The target is a bacterial hydrogenase nickel incorporation protein, possibly a single domain of it: MHEASLMDSLMFAINQSARAHGAKRVKWVRVRIGAHCHLSAAHLQHHYDEAAAGTVAEGAQLEIIQDDNETSPHADIVVLDSLEIETD

The starting binder is a nanobody, numbered sequentially along its chain: EVQLVESGGGLVQAGGSLRLSCVASGILVRDAFLAWYRQPPGNERDWVATISRVLIAYADSVKGRFTVSRDNAKNTLYLQMNSLEPEDTATYYCWDYKFDIWGQGTLVTVSS

Backbone model:
């Protein structure tokens, strides 16, 4: 798994989703990890915290869902499932 | 030279489906960080979906209705659009993050 590449695309997608809603801050992010990704939740959380620093997603709680469906078309990737935003 | 060429747009009734294609040259779609955007008439470009080697994400307005995928053998990115609504009317663009290259766009018109 290319973790730096994942963080780049994840942070981009979070920012685009936040902009679409006029968000001032992201409170919570949910991601789904495909069955074949072999990615530890603790390791992902650490990289997320580093990548999110100084962005609208800083300090957001990361909820990680392992999707055990090995036949899913998304078994090899991470899906940005949803996020909760804060607007003013 | 990197090029992206969209196709598959057209006129469709609400509730219908279309599949858009973005054929790439000069990059490999398998490894690329690509996005779909759309520009409704008289409005700014809105993000629709992102796909990279390791991530897929969708705008909330299209989740459950649109699916992004790729065919690496054809070096093509797809956007399958189902349950289309008049609000989906826009010119749809394919975009490459690394080179900041846009396609020419393909027009989708959804009639009520």
């Amino acid at each position: 798994m290319h973790e730096a590449s994942l963080m780049d695309s994840l942070m981009f997608a979070i920012n685009q989703s936040a902009r679409a809603h006029g968000a001032k801050r992201v409170k919570w992010v949910r991601v789904r990890i495909g069955a074949h990704c072999h990615l530890s939740a603790a390791h992902l959380q650490h990289h997320y915290d580093e990548a999110a620093a100084g962005t609208v997603a800083e300090g957001a709680q990361l909820e990680i869902i392992q999707d055990d469906n090995e036949t899913s078309p998304h078994a090899d990737i991470v899906v940005l499932d949803s996020l909760e935003i804060e607007t003013d | 030279e990197v090029q992206l060429v969209e196709s598959g747009g057209g006129l469709v009734q609400a509730g219908g489906s279309l599949r858009l294609s973005c054929v790439a040259s000069g990059i490999l779609v398998r490894d690329a960080f690509l996005a779909w955007y759309r520009q409704p008439p008289g409005n700014e470009r809105d993000w629709v979906a992102t796909i990279s080697r390791v991530l897929i994400a969708y705008a909330d307005s299209v989740k459950g209705r649109f699916t992004v995928s790729r065919d690496n053998a054809k070096n093509t990115l797809y956007l399958q659009m189902n349950s289309l609504e008049p609000e989906d009317t826009a010119t749809y663009y394919c975009w490459d993050y690394k080179f900041d290259i846009w396609g020419q766009g393909t027009l989708v018109t959804v009639s009520s």

All structures and effects on binding here are computed, reflecting how a structure prediction model judges the interface rather than any measurement.

## Mutant 1: F33Y + R53K + V54H

F33Y + R53K + V54H ranks far lower than the starting nanobody, which remains the working design. In CDR1, Y33 lies against target S9 and F12, as F33 does. In CDR2, K53 grazes target I77 but loses arginine's faint touch on H2, while H54 keeps valine's contacts with target M1 and L6 and its backbone hydrogen bond to V78. Such similar contacts do not explain the drop.

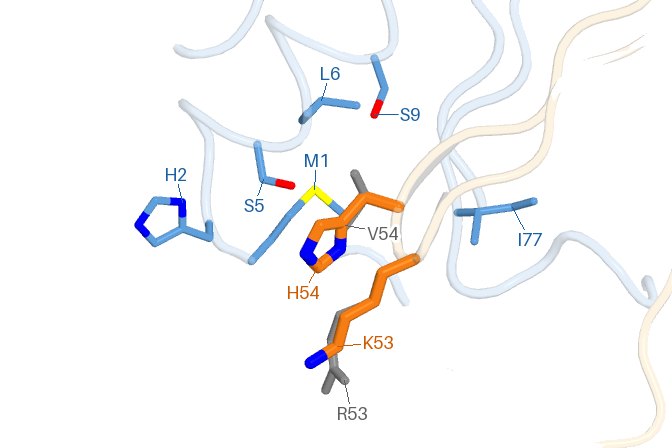
V54H and R53K near target M1, H2, L6 and I77, with old side chains gray, new ones orange and target residues blue. Here and below, any dashes link polar atoms that lie close in one sampled model; the text counts only contacts that most of the models share.

## Mutant 2: L55W

L55W is computed to be unfavorable and is dropped. The CDR2 leucine sits between the target's helix (L6, S9, L10) and strand (V78). Tryptophan keeps L10 and V78, reaches target V31 and L44, and hydrogen bonds to the L6 backbone. However, it gives up S9, and binder T50 loses target F12. The large indole may shift the binder's seating, so reaching deeper need not mean fitting better.

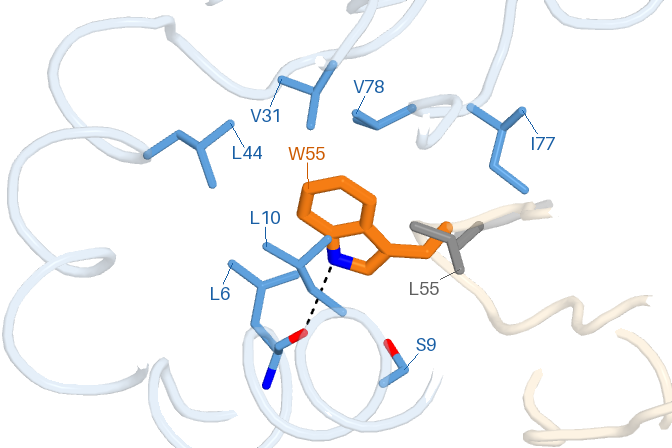
L55W among target L6, L10, V31, L44 and V78.

## Mutant 3: S52V

S52V underperforms badly in silico. The CDR2 serine hydrogen bonds to target S9, and with valine the binder can no longer be placed reliably. Valine has no hydroxyl and adds a branch, so a lost bond, crowding or both could be responsible. S52 stays.

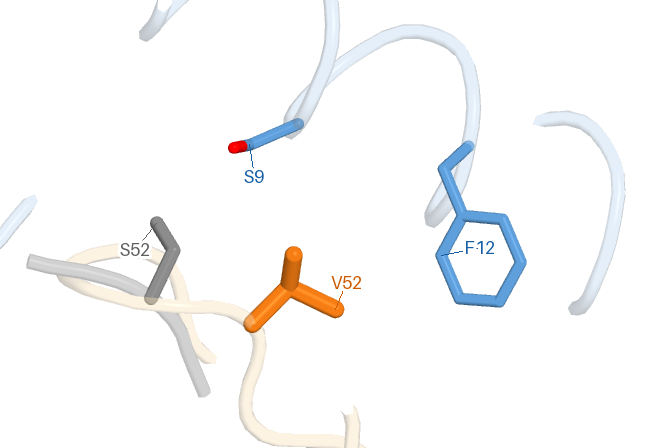
S52V beside target S9 and F12.

## Mutant 4: I56L

I56L is predicted to bind better and becomes the working design. Both residues rest on target I77 and form backbone hydrogen bonds with V78 and L80, pairing CDR2 with a target strand. Leucine also reaches target H74. Moving the side chain's branch farther from the backbone may improve the fit while preserving that pairing.

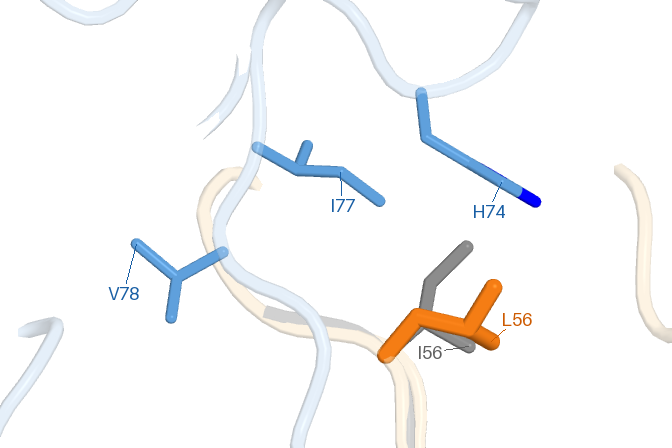
I56L with target H74, I77 and V78.

## Mutant 5: F33G + R53L + V54W

The predicted effect of F33G + R53L + V54W is strongly negative, and none is kept. Glycine gives up F33's contacts with target S9 and F12, and L53 loses arginine's light touch on I77. W54 retains target L6 and the V78 backbone bond, trading M1 for a hydrogen bond and packing with H2. Stripping cover from the helix is a plausible cost, but the mutations cannot be judged separately.

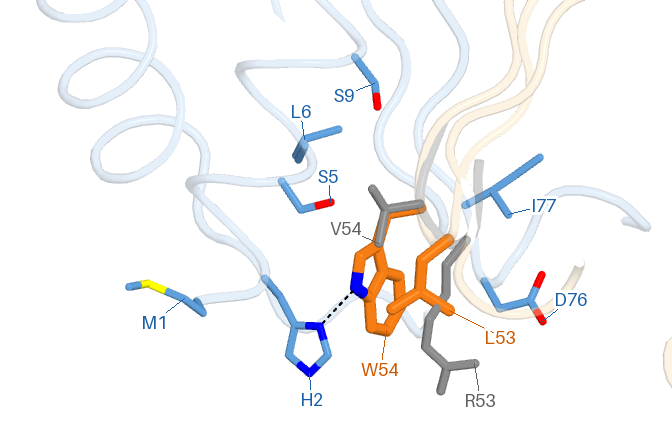
V54W and R53L near target M1, H2, L6 and I77.

## Mutant 6: F33Y + S52I + W95R

F33Y + S52I + W95R ranks far below the working design and is discarded. No dependable binding arrangement emerges. The original residues hold the target helix, with F33 against S9 and F12, S52 bonded to S9, and W95 of CDR3 against F12. S52I resembles the damaging valine substitution and might suffice, though placing a charged arginine beside target F12 could also hurt.

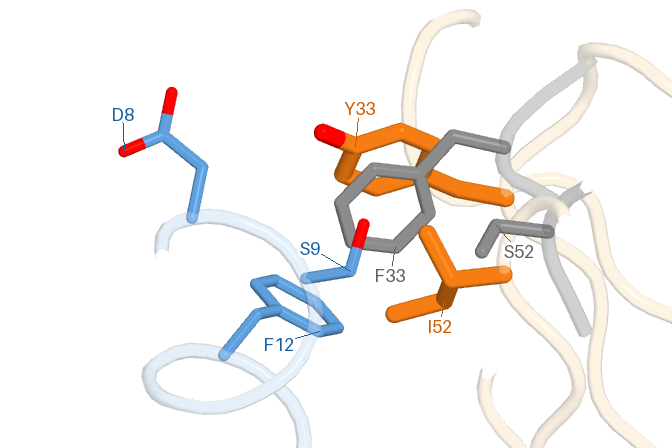
F33Y and S52I near target D8, S9 and F12.

## Mutant 7: T50Y

T50Y is computed to be highly unfavorable, so threonine stays. At this CDR2 position, threonine touches only target F12, whereas tyrosine also reaches A13 and Q16. Its neighbors pay for this: binder Y37 loses its hydrogen bond to target Q16, W47 loses target A13, and S52 loses its bond to target S9. The ring probably wedges the surfaces apart.

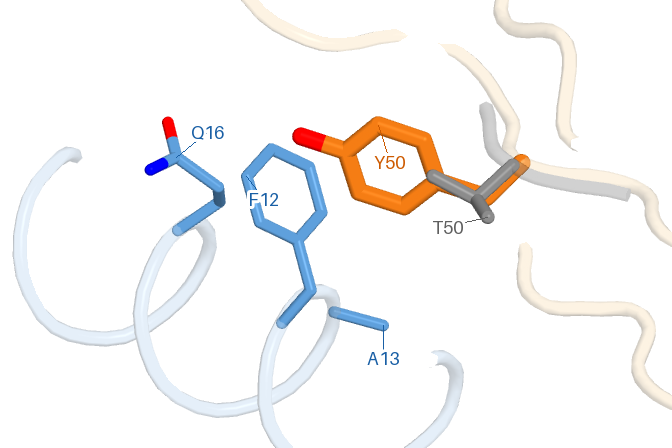
T50Y against target F12, A13 and Q16.

## Mutant 8: T50G + R53S + Y97H

T50G + R53S + Y97H is predicted to bind much worse and is set aside. Glycine loses threonine's contact with target F12. S53 still brushes target I77, and H97 in CDR3 meets F12 as tyrosine does. Framework D60 also loses its hydrogen bond to target H21. Less bulk around F12 may loosen the interface, although no mutation is isolated here.

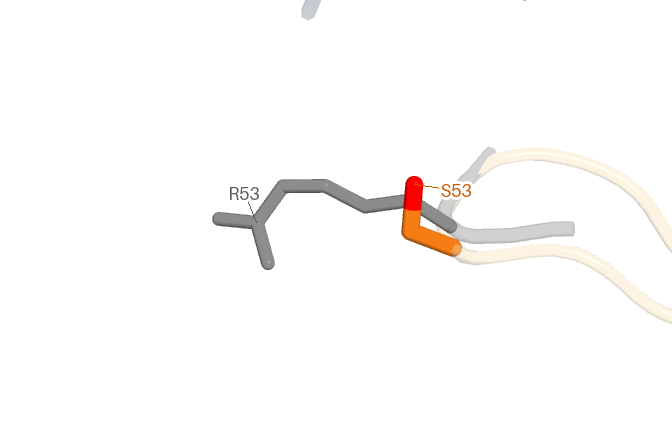
R53S, with no target residue close enough to be drawn.

## Mutant 9: F33M

F33M ranks about level with the working design and is not adopted. Methionine covers target S9 and F12 just as phenylalanine does. A flexible nonpolar chain apparently serves as well as an aromatic ring here.

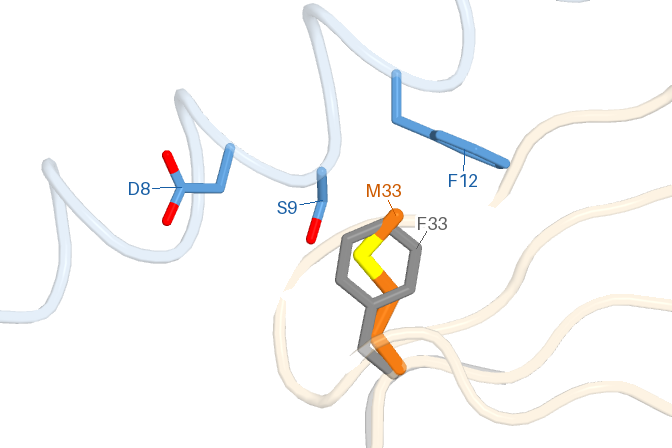
F33M near target D8, S9 and F12.

## Mutant 10: V54L

V54L outperforms the working design in silico and replaces it, joining I56L. Leucine keeps target L6 and the backbone bond to V78 but no longer touches M1. Its longer nonpolar side chain may sit more comfortably against L6, though no new contact accounts for the gain.

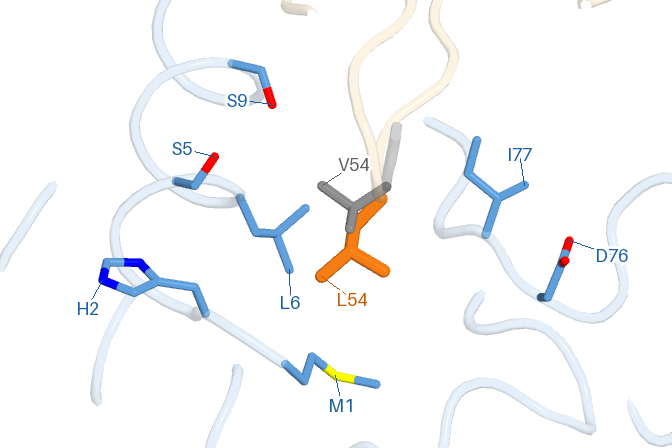
V54L near target M1, H2, L6 and I77.

## Mutant 11: L28I + F33I + L55F

The predicted effect of L28I + F33I + L55F is positive, and all three enter the working design. Position 28 in CDR1 has no lasting target contact before or after. I33 keeps target S9 and exchanges F12 for S5 and D8. F55 retains all of leucine's partners and adds target A13 and L80. Nearby, binder L54 shifts from target L6 to H2, and binder Y97 gains target D8.

Phenylalanine may fill the space between helix and strand without the disruption seen with tryptophan. The credit, however, belongs to the combination.

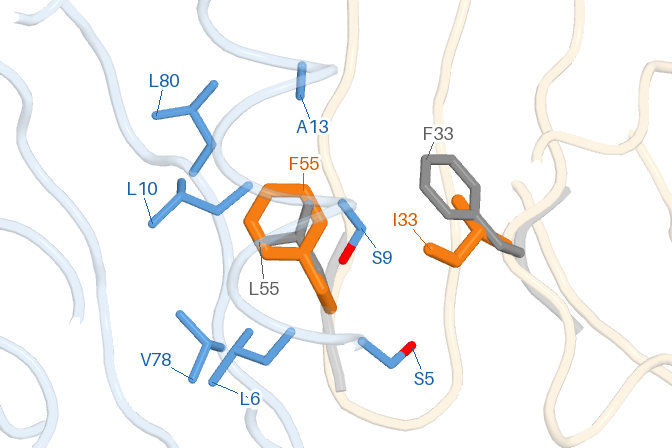
L55F and F33I with target S5, L6, S9, L10, A13, V78 and L80.

## Mutant 12: I33V + R53S + Y97W

I33V + R53S + Y97W ranks much lower and is not carried forward. The shorter V33 only skims target S5 and S9, losing D8. In the current working design, R53 lies against target H2 and hydrogen bonds to it, whereas serine merely grazes I77. W97 keeps target D8 and F12, but binder S52 loses its bond to S9. Together these changes probably loosen the hold on the start of the helix.

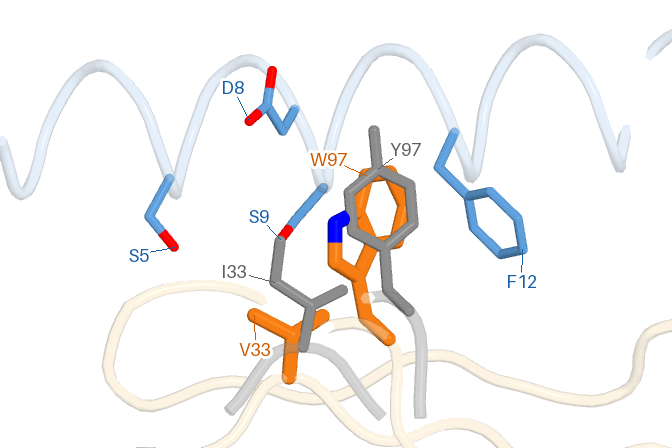
Y97W and I33V beside target S5, D8, S9 and F12.

## Mutant 13: W95Y

W95Y is computed to be roughly neutral, and tryptophan is retained. Either ring rests against target F12, suggesting that this CDR3 position can supply its aromatic surface without a full indole.

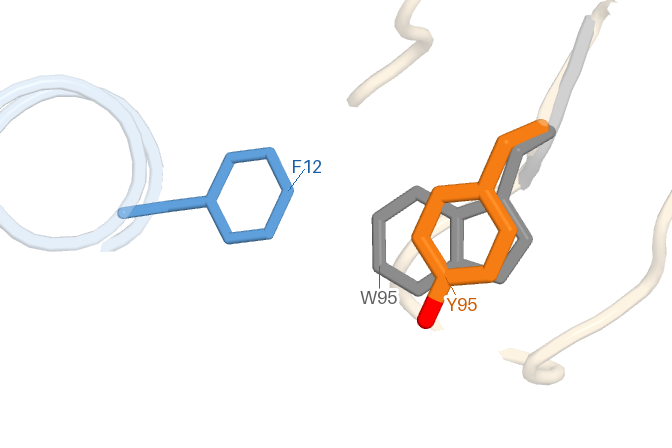
W95Y next to target F12.

## Mutant 14: F55Y + L56F + Y97F

F55Y + L56F + Y97F is predicted to bind far worse, leaving the working design unchanged. The complex is too uncertain for new contacts to be read. Y55 would bring a hydroxyl into a mostly nonpolar site lined by target L6, L10, V78 and L80, where it might lack a partner. F56 also adds bulk by target I77, and F97 removes a hydroxyl near target D8, so the cause is unresolved.

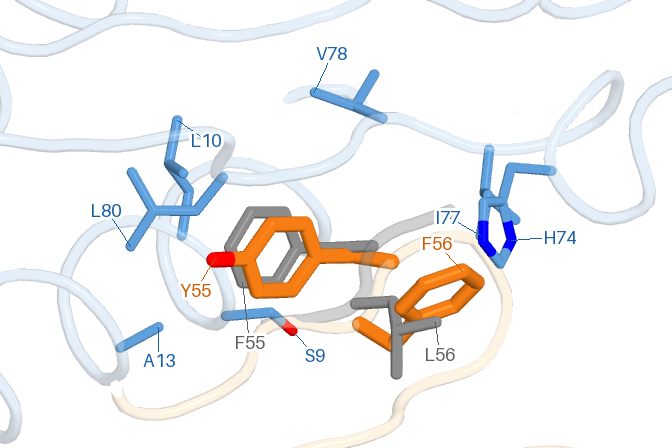
F55Y and L56F near target L10, A13, I77, V78 and L80.

## Mutant 15: R53Q + L54S + F55Y

R53Q + L54S + F55Y falls far down the ranking and is also dropped. Again the binder has no reliable placement. The mutations replace both R53 and L54, which contact target H2, and make the nonpolar tip of CDR2 more polar. Tyrosine at 55 is shared with the previous mutant, which raises suspicion without proving it responsible.

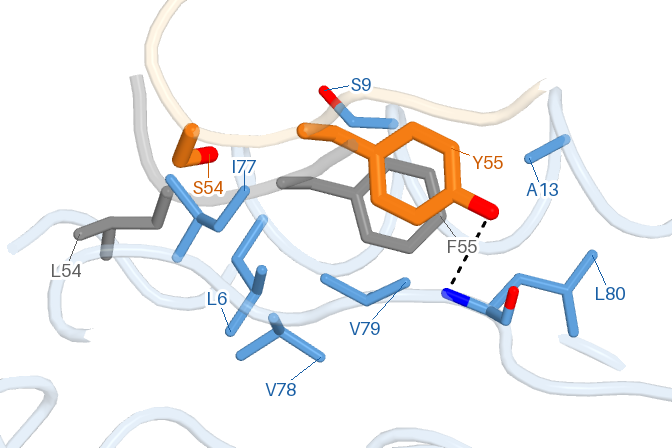
F55Y and L54S near target L6, S9, A13, V78 and L80.

## Mutant 16: S52D

S52D underperforms in silico, so serine stays. Aspartate preserves the hydrogen bond to target S9 and adds one to S5, but binder I33 loses its contact with S9. The cost of partly burying a charge, or of disturbing a neighbor, may outweigh the added bond. Together with the valine result, this suggests a preference for a small, neutral, polar residue.

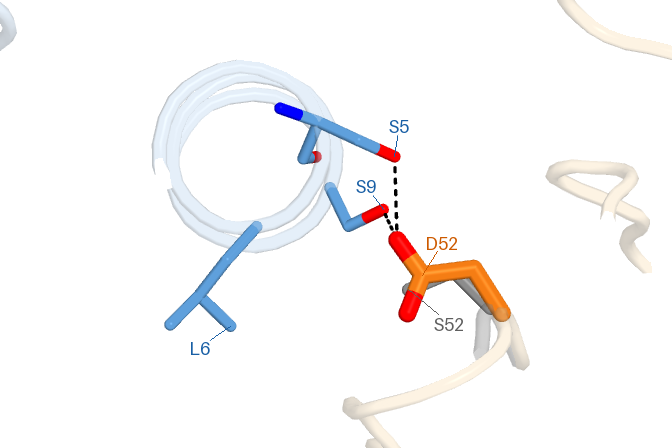
S52D with target S5, L6 and S9.

## The final design and what the target favors

The best design is mutant 11, which carries L28I + F33I + V54L + L55F + I56L. It ranks far above the start and has a confidently predicted interface.

Its sequence is: EVQLVESGGGLVQAGGSLRLSCVASGIIVRDAILAWYRQPPGNERDWVATISRLFLAYADSVKGRFTVSRDNAKNTLYLQMNSLEPEDTATYYCWDYKFDIWGQGTLVTVSS

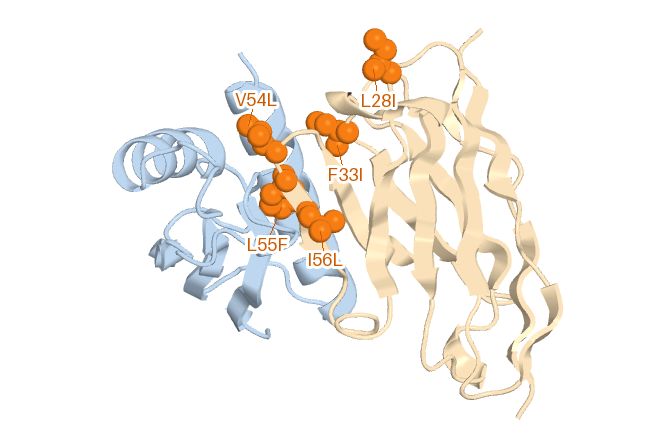
The final complex, with the target pale blue, the binder pale orange and side chains that differ from the start as orange spheres.

The predictions favor a binder that grips the target's helix and neighboring strand together. Binder positions 54 and 56 make backbone hydrogen bonds to target V78 and L80, and leucine is favored at both. Between them, position 55 suits a nonpolar side chain facing target L6, L10, A13, V78 and L80. Phenylalanine is part of the best combination, tryptophan is disfavored, and tyrosine appears only in poorly ranked combinations.

Along the helix, the predictions favor serine at binder 52 for its bond to target S9, and compact threonine at 50 beside target F12. Binder aromatics at 95 and 97 also cover F12, with tryptophan and tyrosine comparable at 95. Position 33 accepts several medium to large nonpolar residues, and R53 bonds to target H2. The framework contributes too, though it is never mutated: Y37 bonds to target Q16, W47 lies along A13, Q16 and S17, D60 bonds to H21, and K63 bonds to the D81 backbone.

The changes to avoid, on these predictions, are a bulky ring at binder 50, a branched nonpolar or acidic residue at 52, and new contacts that come at the expense of the existing hold on target S9, F12 and Q16.